# Redesigning a nanobody against a Rhodospirillales metal-binding protein

Our target was a metal-binding protein from Rhodospirillales, possibly a single domain of it: MTVELVICETCRRPEDPPEAIRPGAELVALMERALADAPDLAAQVRLRPMRCLMSCRRACAVAVRAATRMSYVLGDMAPDEVTVETLTAYLRAYAATADGIVPFKQWPQGVKGRFVSRLPPLEE

Our starting nanobody, numbered sequentially, was: QLQLVESGGGLVQAGGSMRLSCAASGSVLYYNMGWHRQAPGKQRELVAAIIDRYIYYDDSVKGRFTISRDNTKNTVYLQMNSLKVEDTAVYYCARRERAYRKYDYWGQGTQVTVSS

Modelled complex:
């Protein structure tokens, strides 16, 4: 089943300088570039921008989900190269699980302390 | 090294239209591409920007200017309609590699002069 990466395209931290294009929108474009450069991951991941994840205190916010798997919301995802590397590595690990639960030993450094919430899969 | 070359500037009467082009020697698709302008004695200001599907316009040009992109030609355009004398400036194309950073690559600029 396809893994969905949901990105809040309207995300902006209060302390950020006024930007012409919102940081969340920049993160969308950076992840699209990363997926274009990684065909194996792009075959398993669909990127889905959305207006708001209601996690503005932890901007930028993303969610990772797939059918029958645990879903996770992460915050503090700045639109930079370190975050792109972190999300790419996390998505690979997540896609390799049957239940969406990545073992702690396999967590990329950049997700530590950034999980906002999780949701169980929908019941069949 | 990425090169950006602006073209299409010149002299135009107020109320007229003009289209600027910015030819890039590399990809423009997933990069923040911006048009800036600098009038004599003023600071350079961002006029419009595009990254992927996301577009920004300065309030002074909304409804008159349209930024667009042709990815197969690695070219960014600025369609300027209903031109005003205050639009007179040197127009620069630029690309930013990273969010929250200055634009990294700049063209040489093209002069736009709007006569009354």
């Amino acid at each position: 089943m396809t893994v969905e990466l949901v990105i809040c395209e309207t995300c902006r931290r209060p302390e950020d300088p006024p930007e012409a294009i919102r940081p969340g929108a920049e993160l969308v474009a950076l992840m699209e570039r990363a997926l274009a450069d990684a065909p194996d991951l792009a075959a398993q991941v669909r990127l889905r921008p959305m207006r708001c994840l209601m996690s503005c205190r932890r901007a930028c916010a993303v969610a990772v989900r797939a059918a029958t798997r645990m879903s996770y919301v992460l915050g503090d995802m700045a639109p930079d190269e370190v975050t792109v590397e972190t999300l790419t590595a996390y998505l690979r690990a997540y896609a390799a699980t049957a239940d969406g639960i990545v073992p702690f030993k396999q967590w990329p450094q950049g997700v530590k302390g950034r999980f906002v919430s999780r949701l169980p899969p929908l019941e069949e | 090294q990425l090169q950006l070359v602006e073209s299409g500037g010149g002299l135009v009467q107020a109320g007229g239209s003009m289209r600027l082009s910015c030819a890039a020697s590399g990809s423009v698709l997933y990069y923040n591409m911006g048009w800036h302008r600098q009038a004599p004695g003023k600071q350079r200001e961002l006029v419009a920007a595009i990254i992927d599907r996301y577009i920004y316009y300065d309030d002074s040009v909304k409804g008159r200017f349209t930024i667009s992109r042709d990815n197969t030609k690695n070219t960014v355009y600025l369609q300027m309609n209903s031109l005003k004398v205050e639009d007179t400036a040197v127009y620069y194309c630029a690309r930013r590699e990273r969010a929250y950073r200055k634009y990294d690559y700049w063209g040489q600029g093209t002069q736009v002069t709007v006569s009354s």

Every structure and binding outcome here was computed, not measured.

## 1. Tyr30→Arg + Arg53→Asn

We began with binder Tyr30, which rested against target Glu32 and Arg33, and binder Arg53, salt-bridged to Glu32. The predicted loss was large. No reliable pose emerged, perhaps because aromatic packing and a charge pair vanished together.

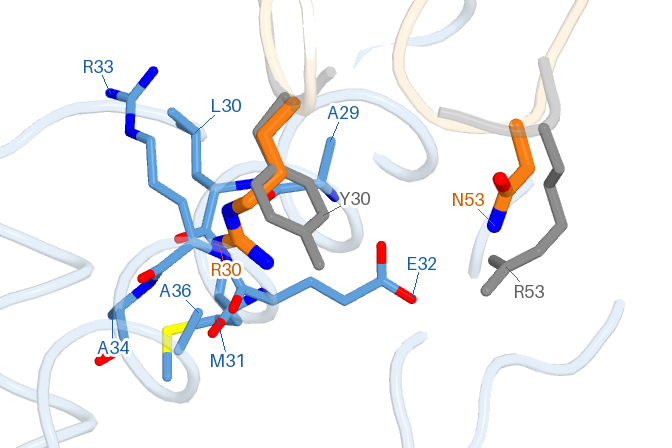
Tyr30→Arg + Arg53→Asn overlaid on the earlier pose, with old side chains gray, new ones orange and target residues, including Glu32 and Arg33, blue. Each close-up shows one of several predicted models, with close polar atoms joined by dashes; the text follows the consensus of the predictions, so the two can differ.

## 2. Ile51→Leu + Lys102→Arg

Binder Ile51, in CDR2, touched target Ile21, Glu26 and Ala29; Lys102, in CDR3, had no steady partner. This design was predicted to bind more tightly and became the incumbent, our running best. Leucine kept the same neighbors and arginine found none, so contacts left the gain unexplained.

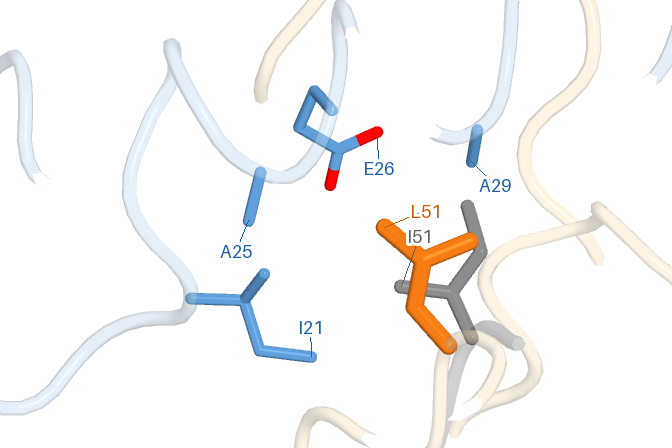
Ile51→Leu among target Ile21, Glu26 and Ala29.

## 3. Tyr30→Ser + Tyr31→Arg

Both CDR1 tyrosines leaned on target Arg33, and the first also on Glu32. The result was a far poorer predicted binder, with no dependable pose. Aromatic rings suit arginine, so exchanging them for a small side chain and a like charge plausibly undid this patch.

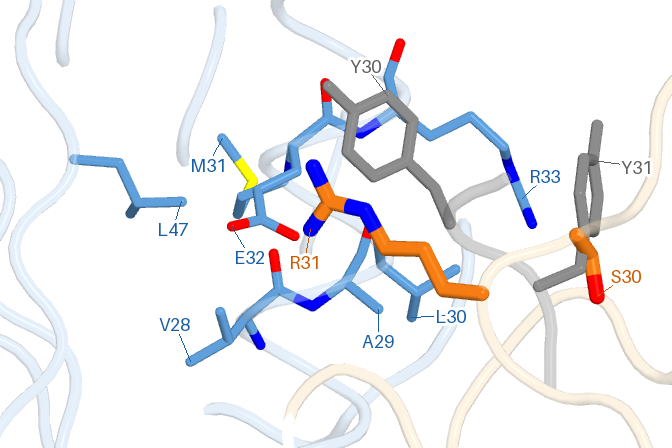
Tyr30→Ser + Tyr31→Arg overlaid on the earlier pose, near target Glu32 and Arg33.

## 4. Asp52→Tyr + Asp104→Tyr

Binder Asp52 sat near target Glu32, while binder Asp104 made no steady contact. A predicted gain made this the incumbent. The new Tyr52 packed against target Val28 and Glu32 and hydrogen-bonded to the latter, although binder Arg53 lost its salt bridge. Replacing repulsion with contact probably helped, but neither mutation was tested alone.

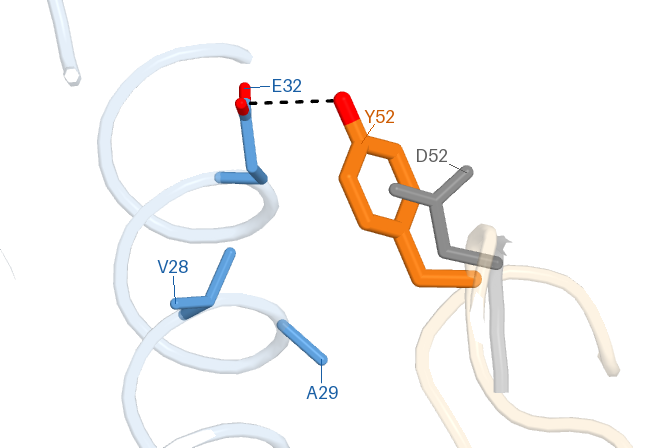
Asp52→Tyr beside target Val28, Ala29 and Glu32.

## 5. Tyr30→Gly + Leu51→Val

Binder Tyr30 covered target Glu32 and Arg33, and binder Leu51 met target Ile21, Glu26 and Ala29. Shrinking both was expected to hurt badly. The nanobody could not be placed with confidence, presumably because too much packing surface had gone.

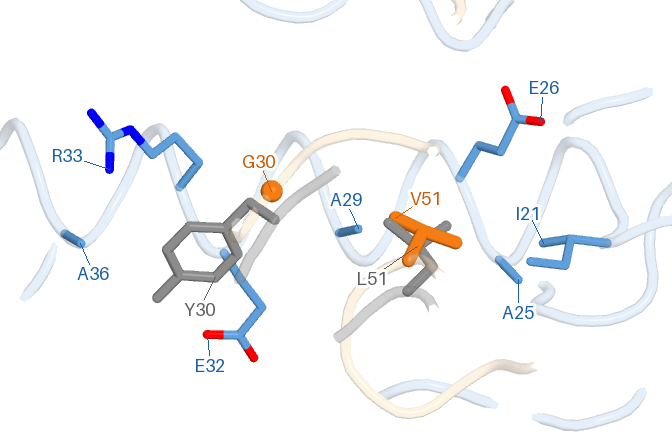
Tyr30→Gly + Leu51→Val with target Ile21, Ala29, Glu32 and Arg33.

## 6. Asn32→Arg + Arg53→Val

Binder Asn32 hydrogen-bonded to target Glu26; binder Arg53 now only grazed target Pro49. This pair was predicted to bind more weakly. Binder Arg32 and Tyr54 settled against target Ile21, and the valine had no steady partner. The arginine made no salt bridge with Glu26, so the lost hydrogen bond may have gone uncompensated.

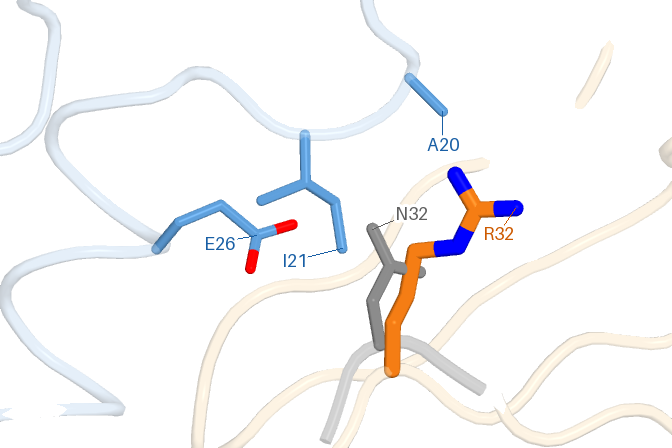
Asn32→Arg near target Ala20, Ile21 and Glu26.

## 7. Tyr52→Trp

Binder Tyr52 lay against target Val28 and Glu32, hydrogen-bonding to the glutamate. Tryptophan was predicted to be harmless, and the incumbent stayed. It kept the packing without the bond, suggesting that the ring mattered more than the hydroxyl.

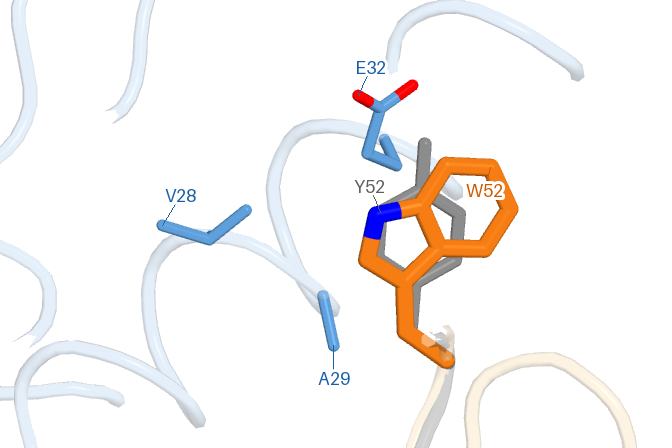
Tyr52→Trp beside target Val28, Ala29 and Glu32.

## 8. Ile50→Lys + Arg53→Met

Binder Ile50 and Arg53 merely brushed target Ile21 and Pro49, respectively. Here we saw a predicted loss. Lysine still brushed Ile21, methionine held no steady contact, and binder Tyr52 left target Val28, hinting at an indirect disturbance of CDR2.

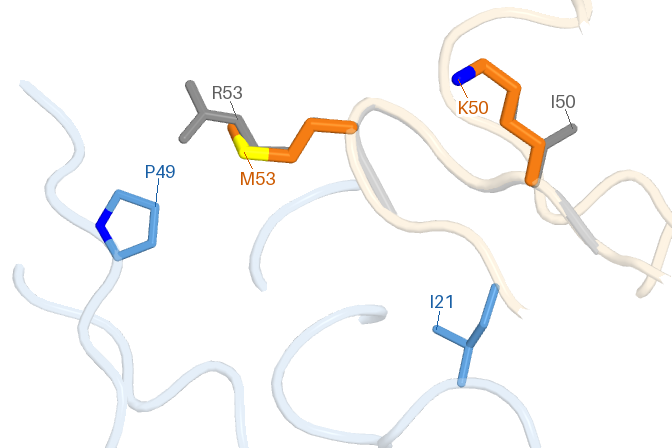
Ile50→Lys + Arg53→Met with target Ile21 and Pro49.

## 9. Ile50→Pro + Tyr100→Glu

Binder Ile50 skimmed target Ile21, whereas Tyr100 in CDR3 nestled among target Asp16, Pro23, Ala78 and Pro79. These mutations were predicted to be very harmful. The pose changed, leaving proline without a partner and glutamate just reaching Ile21. Proline may have distorted CDR2, and a carboxylate probably replaced aromatic packing poorly.

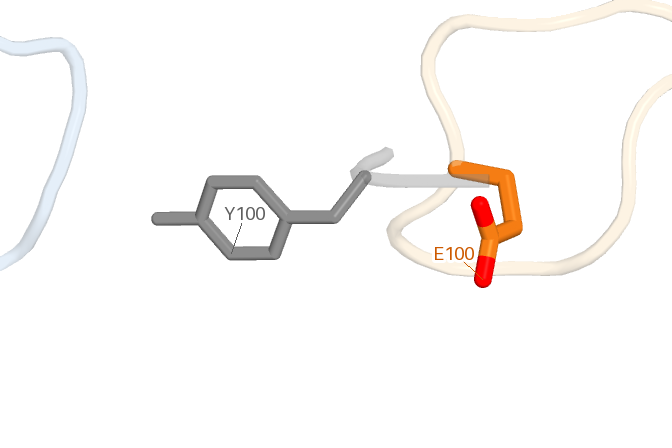
Tyr100→Glu, with the old binder overlaid on the new pose and no target residue close enough to draw.

## 10. Tyr30→Gln + Tyr52→Met

Both binder tyrosines contacted target Glu32; the first also reached Arg33, the second Val28. This was a poorer predicted binder. Glutamine packed against and hydrogen-bonded to Arg33, methionine met target Ala29, and binder Arg53 regained its Glu32 salt bridge. Apparently those contacts could not replace the rings.

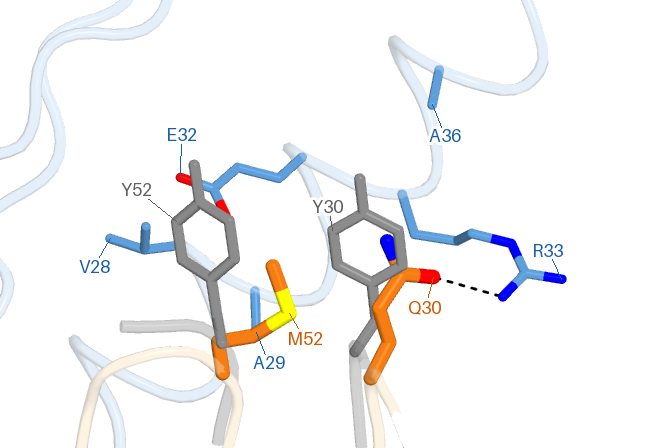
Tyr30→Gln + Tyr52→Met along target Val28, Ala29, Glu32 and Arg33.

## 11. Ala99→His

Ala99, in CDR3, rested on target Glu26. Predicted binding was essentially unchanged, so alanine stayed. Histidine scarcely reached target Asp80, and binder Tyr100 lost its packing with target Pro23 and Pro79. The contacts did not explain why this cost so little.

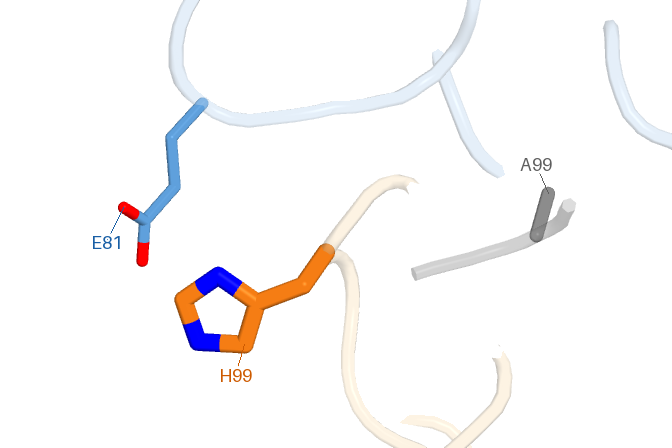
Ala99→His near target Glu81, with the old binder overlaid on the new pose.

## 12. Tyr30→Leu + Leu51→Arg

We returned to binder Tyr30, against target Glu32 and Arg33, and binder Leu51, against target Ile21, Glu26 and Ala29. The design was predicted to bind far more weakly and had no trustworthy pose. Besides losing a ring, it may have forced a charge into a partly nonpolar site.

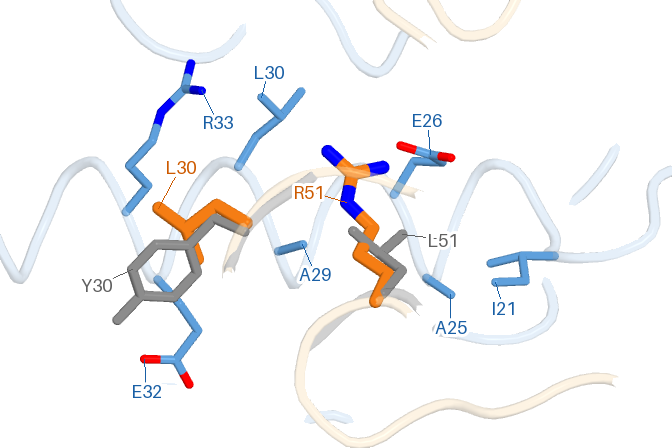
Tyr30→Leu + Leu51→Arg overlaid on the earlier pose, near target Ile21, Ala29 and Arg33.

## 13. Leu51→Ile + Arg102→Lys

This reversed design 2, with binder Leu51 touching target Ile21, Glu26 and Ala29 and binder Arg102 unengaged. The reversal was predicted to be neutral and was not kept. Isoleucine held the same neighbors, while binder Tyr52 gained target Ala29 and binder Arg53 bridged to target Glu9. The earlier benefit may therefore have depended on context.

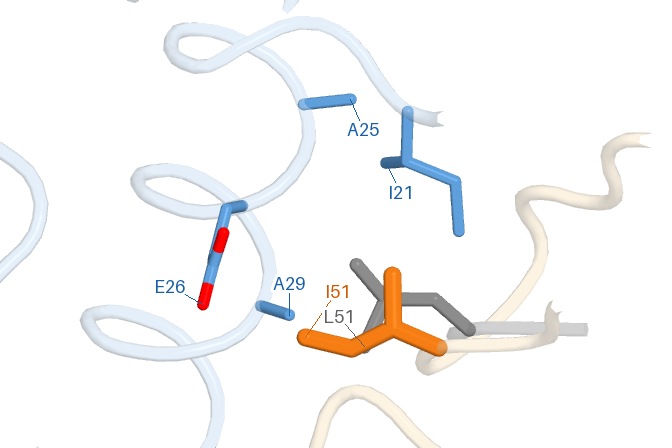
Leu51→Ile among target Ile21, Glu26 and Ala29.

## 14. Tyr31→Val + Leu51→Phe

Binder Tyr31 packed against and hydrogen-bonded to target Arg33; binder Leu51 sat among target Ile21, Glu26 and Ala29. A large predicted loss followed. Valine lost contact, phenylalanine additionally reached target Leu30, and the pose shifted, costing binder Tyr30 and Tyr52 their packing against target Glu32. The bulkier ring, the missing tyrosine or both could have been responsible.

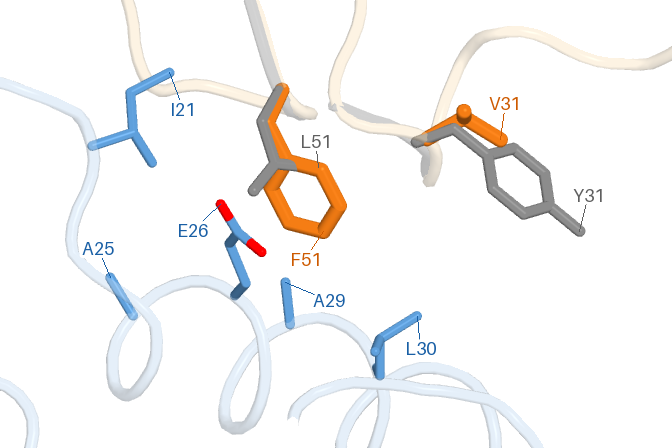
Tyr31→Val + Leu51→Phe near target Ile21, Ala29 and Leu30, with the old binder overlaid on the new pose.

## 15. Tyr54→Leu + Arg96→Asn

Binder Tyr54 hydrogen-bonded to target Glu9 and lay across it, Ala25 and Val28; binder Arg96 salt-bridged to target Glu19. Replacing both was expected to hurt severely. No convincing pose remained, plausibly because neither newcomer could reproduce those bonds to the glutamates.

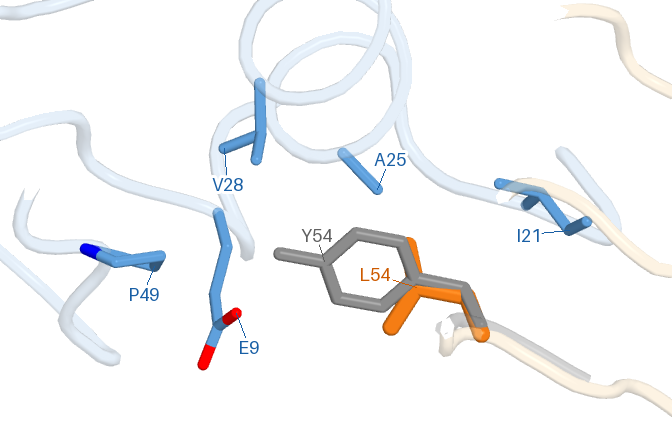
Tyr54→Leu overlaid on the earlier pose, near target Glu9, Ala25 and Val28.

## 16. Ala99→Gly

Next came binder Ala99 again, still against target Glu26. Glycine gave a better predicted binder, which became the incumbent. Its backbone hydrogen-bonded to Glu26 and to the backbone of target Pro79. Elsewhere, binder Ala49 and Tyr54 gained target Ile21, though some packing against target Val28 and Arg33 was lost. Removing the methyl group probably let the loop approach more closely.

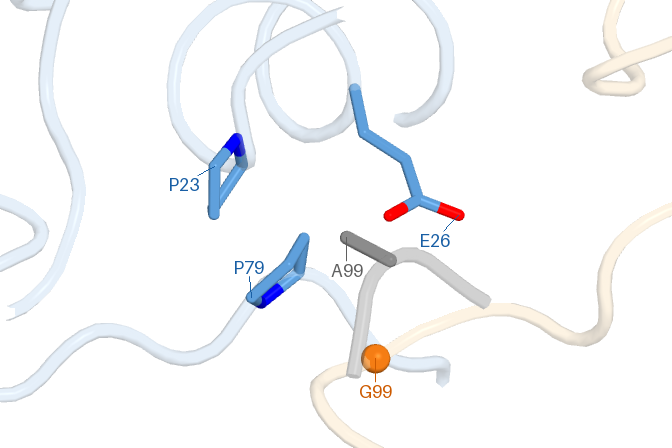
Ala99→Gly beside target Pro23, Glu26 and Pro79.

## 17. Arg98→Tyr + Gly99→Phe

Binder Arg98 touched target Leu30 and salt-bridged to Glu81, close to the like-charged Arg33; binder Gly99 held its backbone bonds. The pair was predicted to be harmful. Tyrosine met target Leu30, Asp80 and Glu81, and phenylalanine spread across Asp16, Glu19, Pro23, Glu26 and Pro79. Broader packing on this acidic surface seemingly failed to repay the lost salt bridge and backbone bonds.

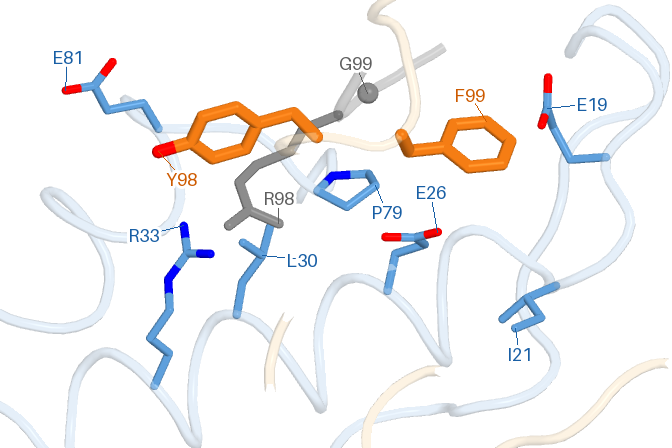
Arg98→Tyr + Gly99→Phe with target Glu26, Leu30, Pro79 and Glu81.

## 18. Arg53→Asp

In the incumbent, binder Arg53 formed a salt bridge with target Glu9. Reversing its charge brought a predicted loss. Aspartate found no steady partner, and the likely cost was the broken bridge, perhaps compounded by repulsion.

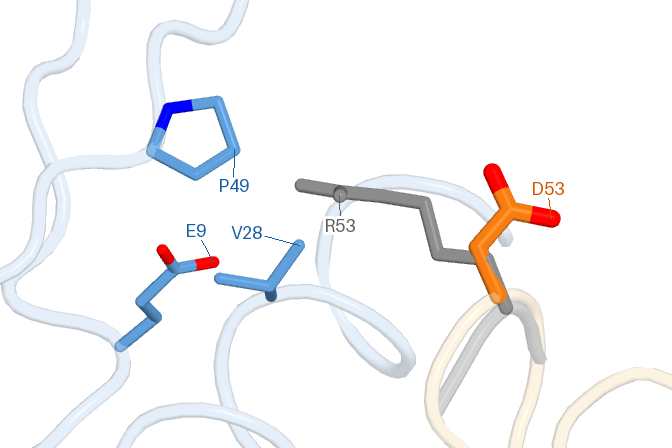
Arg53→Asp near target Glu9, Val28 and Pro49.

## What this target wanted

Design 16 was the best overall, predicted to bind far more tightly than the start, with a confidently modelled interface. It carried Ile51→Leu + Asp52→Tyr + Ala99→Gly + Lys102→Arg + Asp104→Tyr.

Its sequence was: QLQLVESGGGLVQAGGSMRLSCAASGSVLYYNMGWHRQAPGKQRELVAAILYRYIYYDDSVKGRFTISRDNTKNTVYLQMNSLKVEDTAVYYCARRERGYRRYYYWGQGTQVTVSS

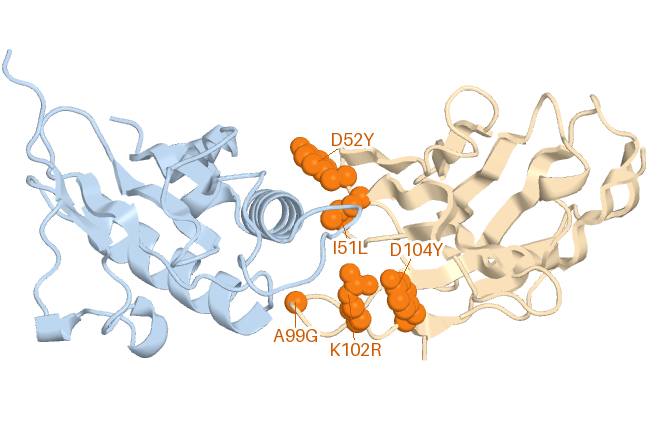
The final complex, with target pale blue, binder pale orange and side chains differing from the start as orange spheres.

So what did the predictions favor? Along the target helix from Ala25 to Arg33, they favored tyrosines at binder positions 30, 31 and 54, tyrosine or tryptophan at 52, and leucine or isoleucine at 51. Binder arginines at 53, 96 and 98 answered target Glu9, Glu19 and Glu81. In CDR3, Gly99 offered its backbone for hydrogen bonding, while Tyr100 covered target Pro23 and Pro79.

The predictions disfavored an acid at binder position 53, as well as designs that removed those rings or arginines or put a smaller, aromatic or charged side chain at 51. Most losses involved paired mutations, so individual blame remained uncertain. The favored pattern was rings along the helix, positive charges opposite the glutamates, and glycine where the backbone itself could bond.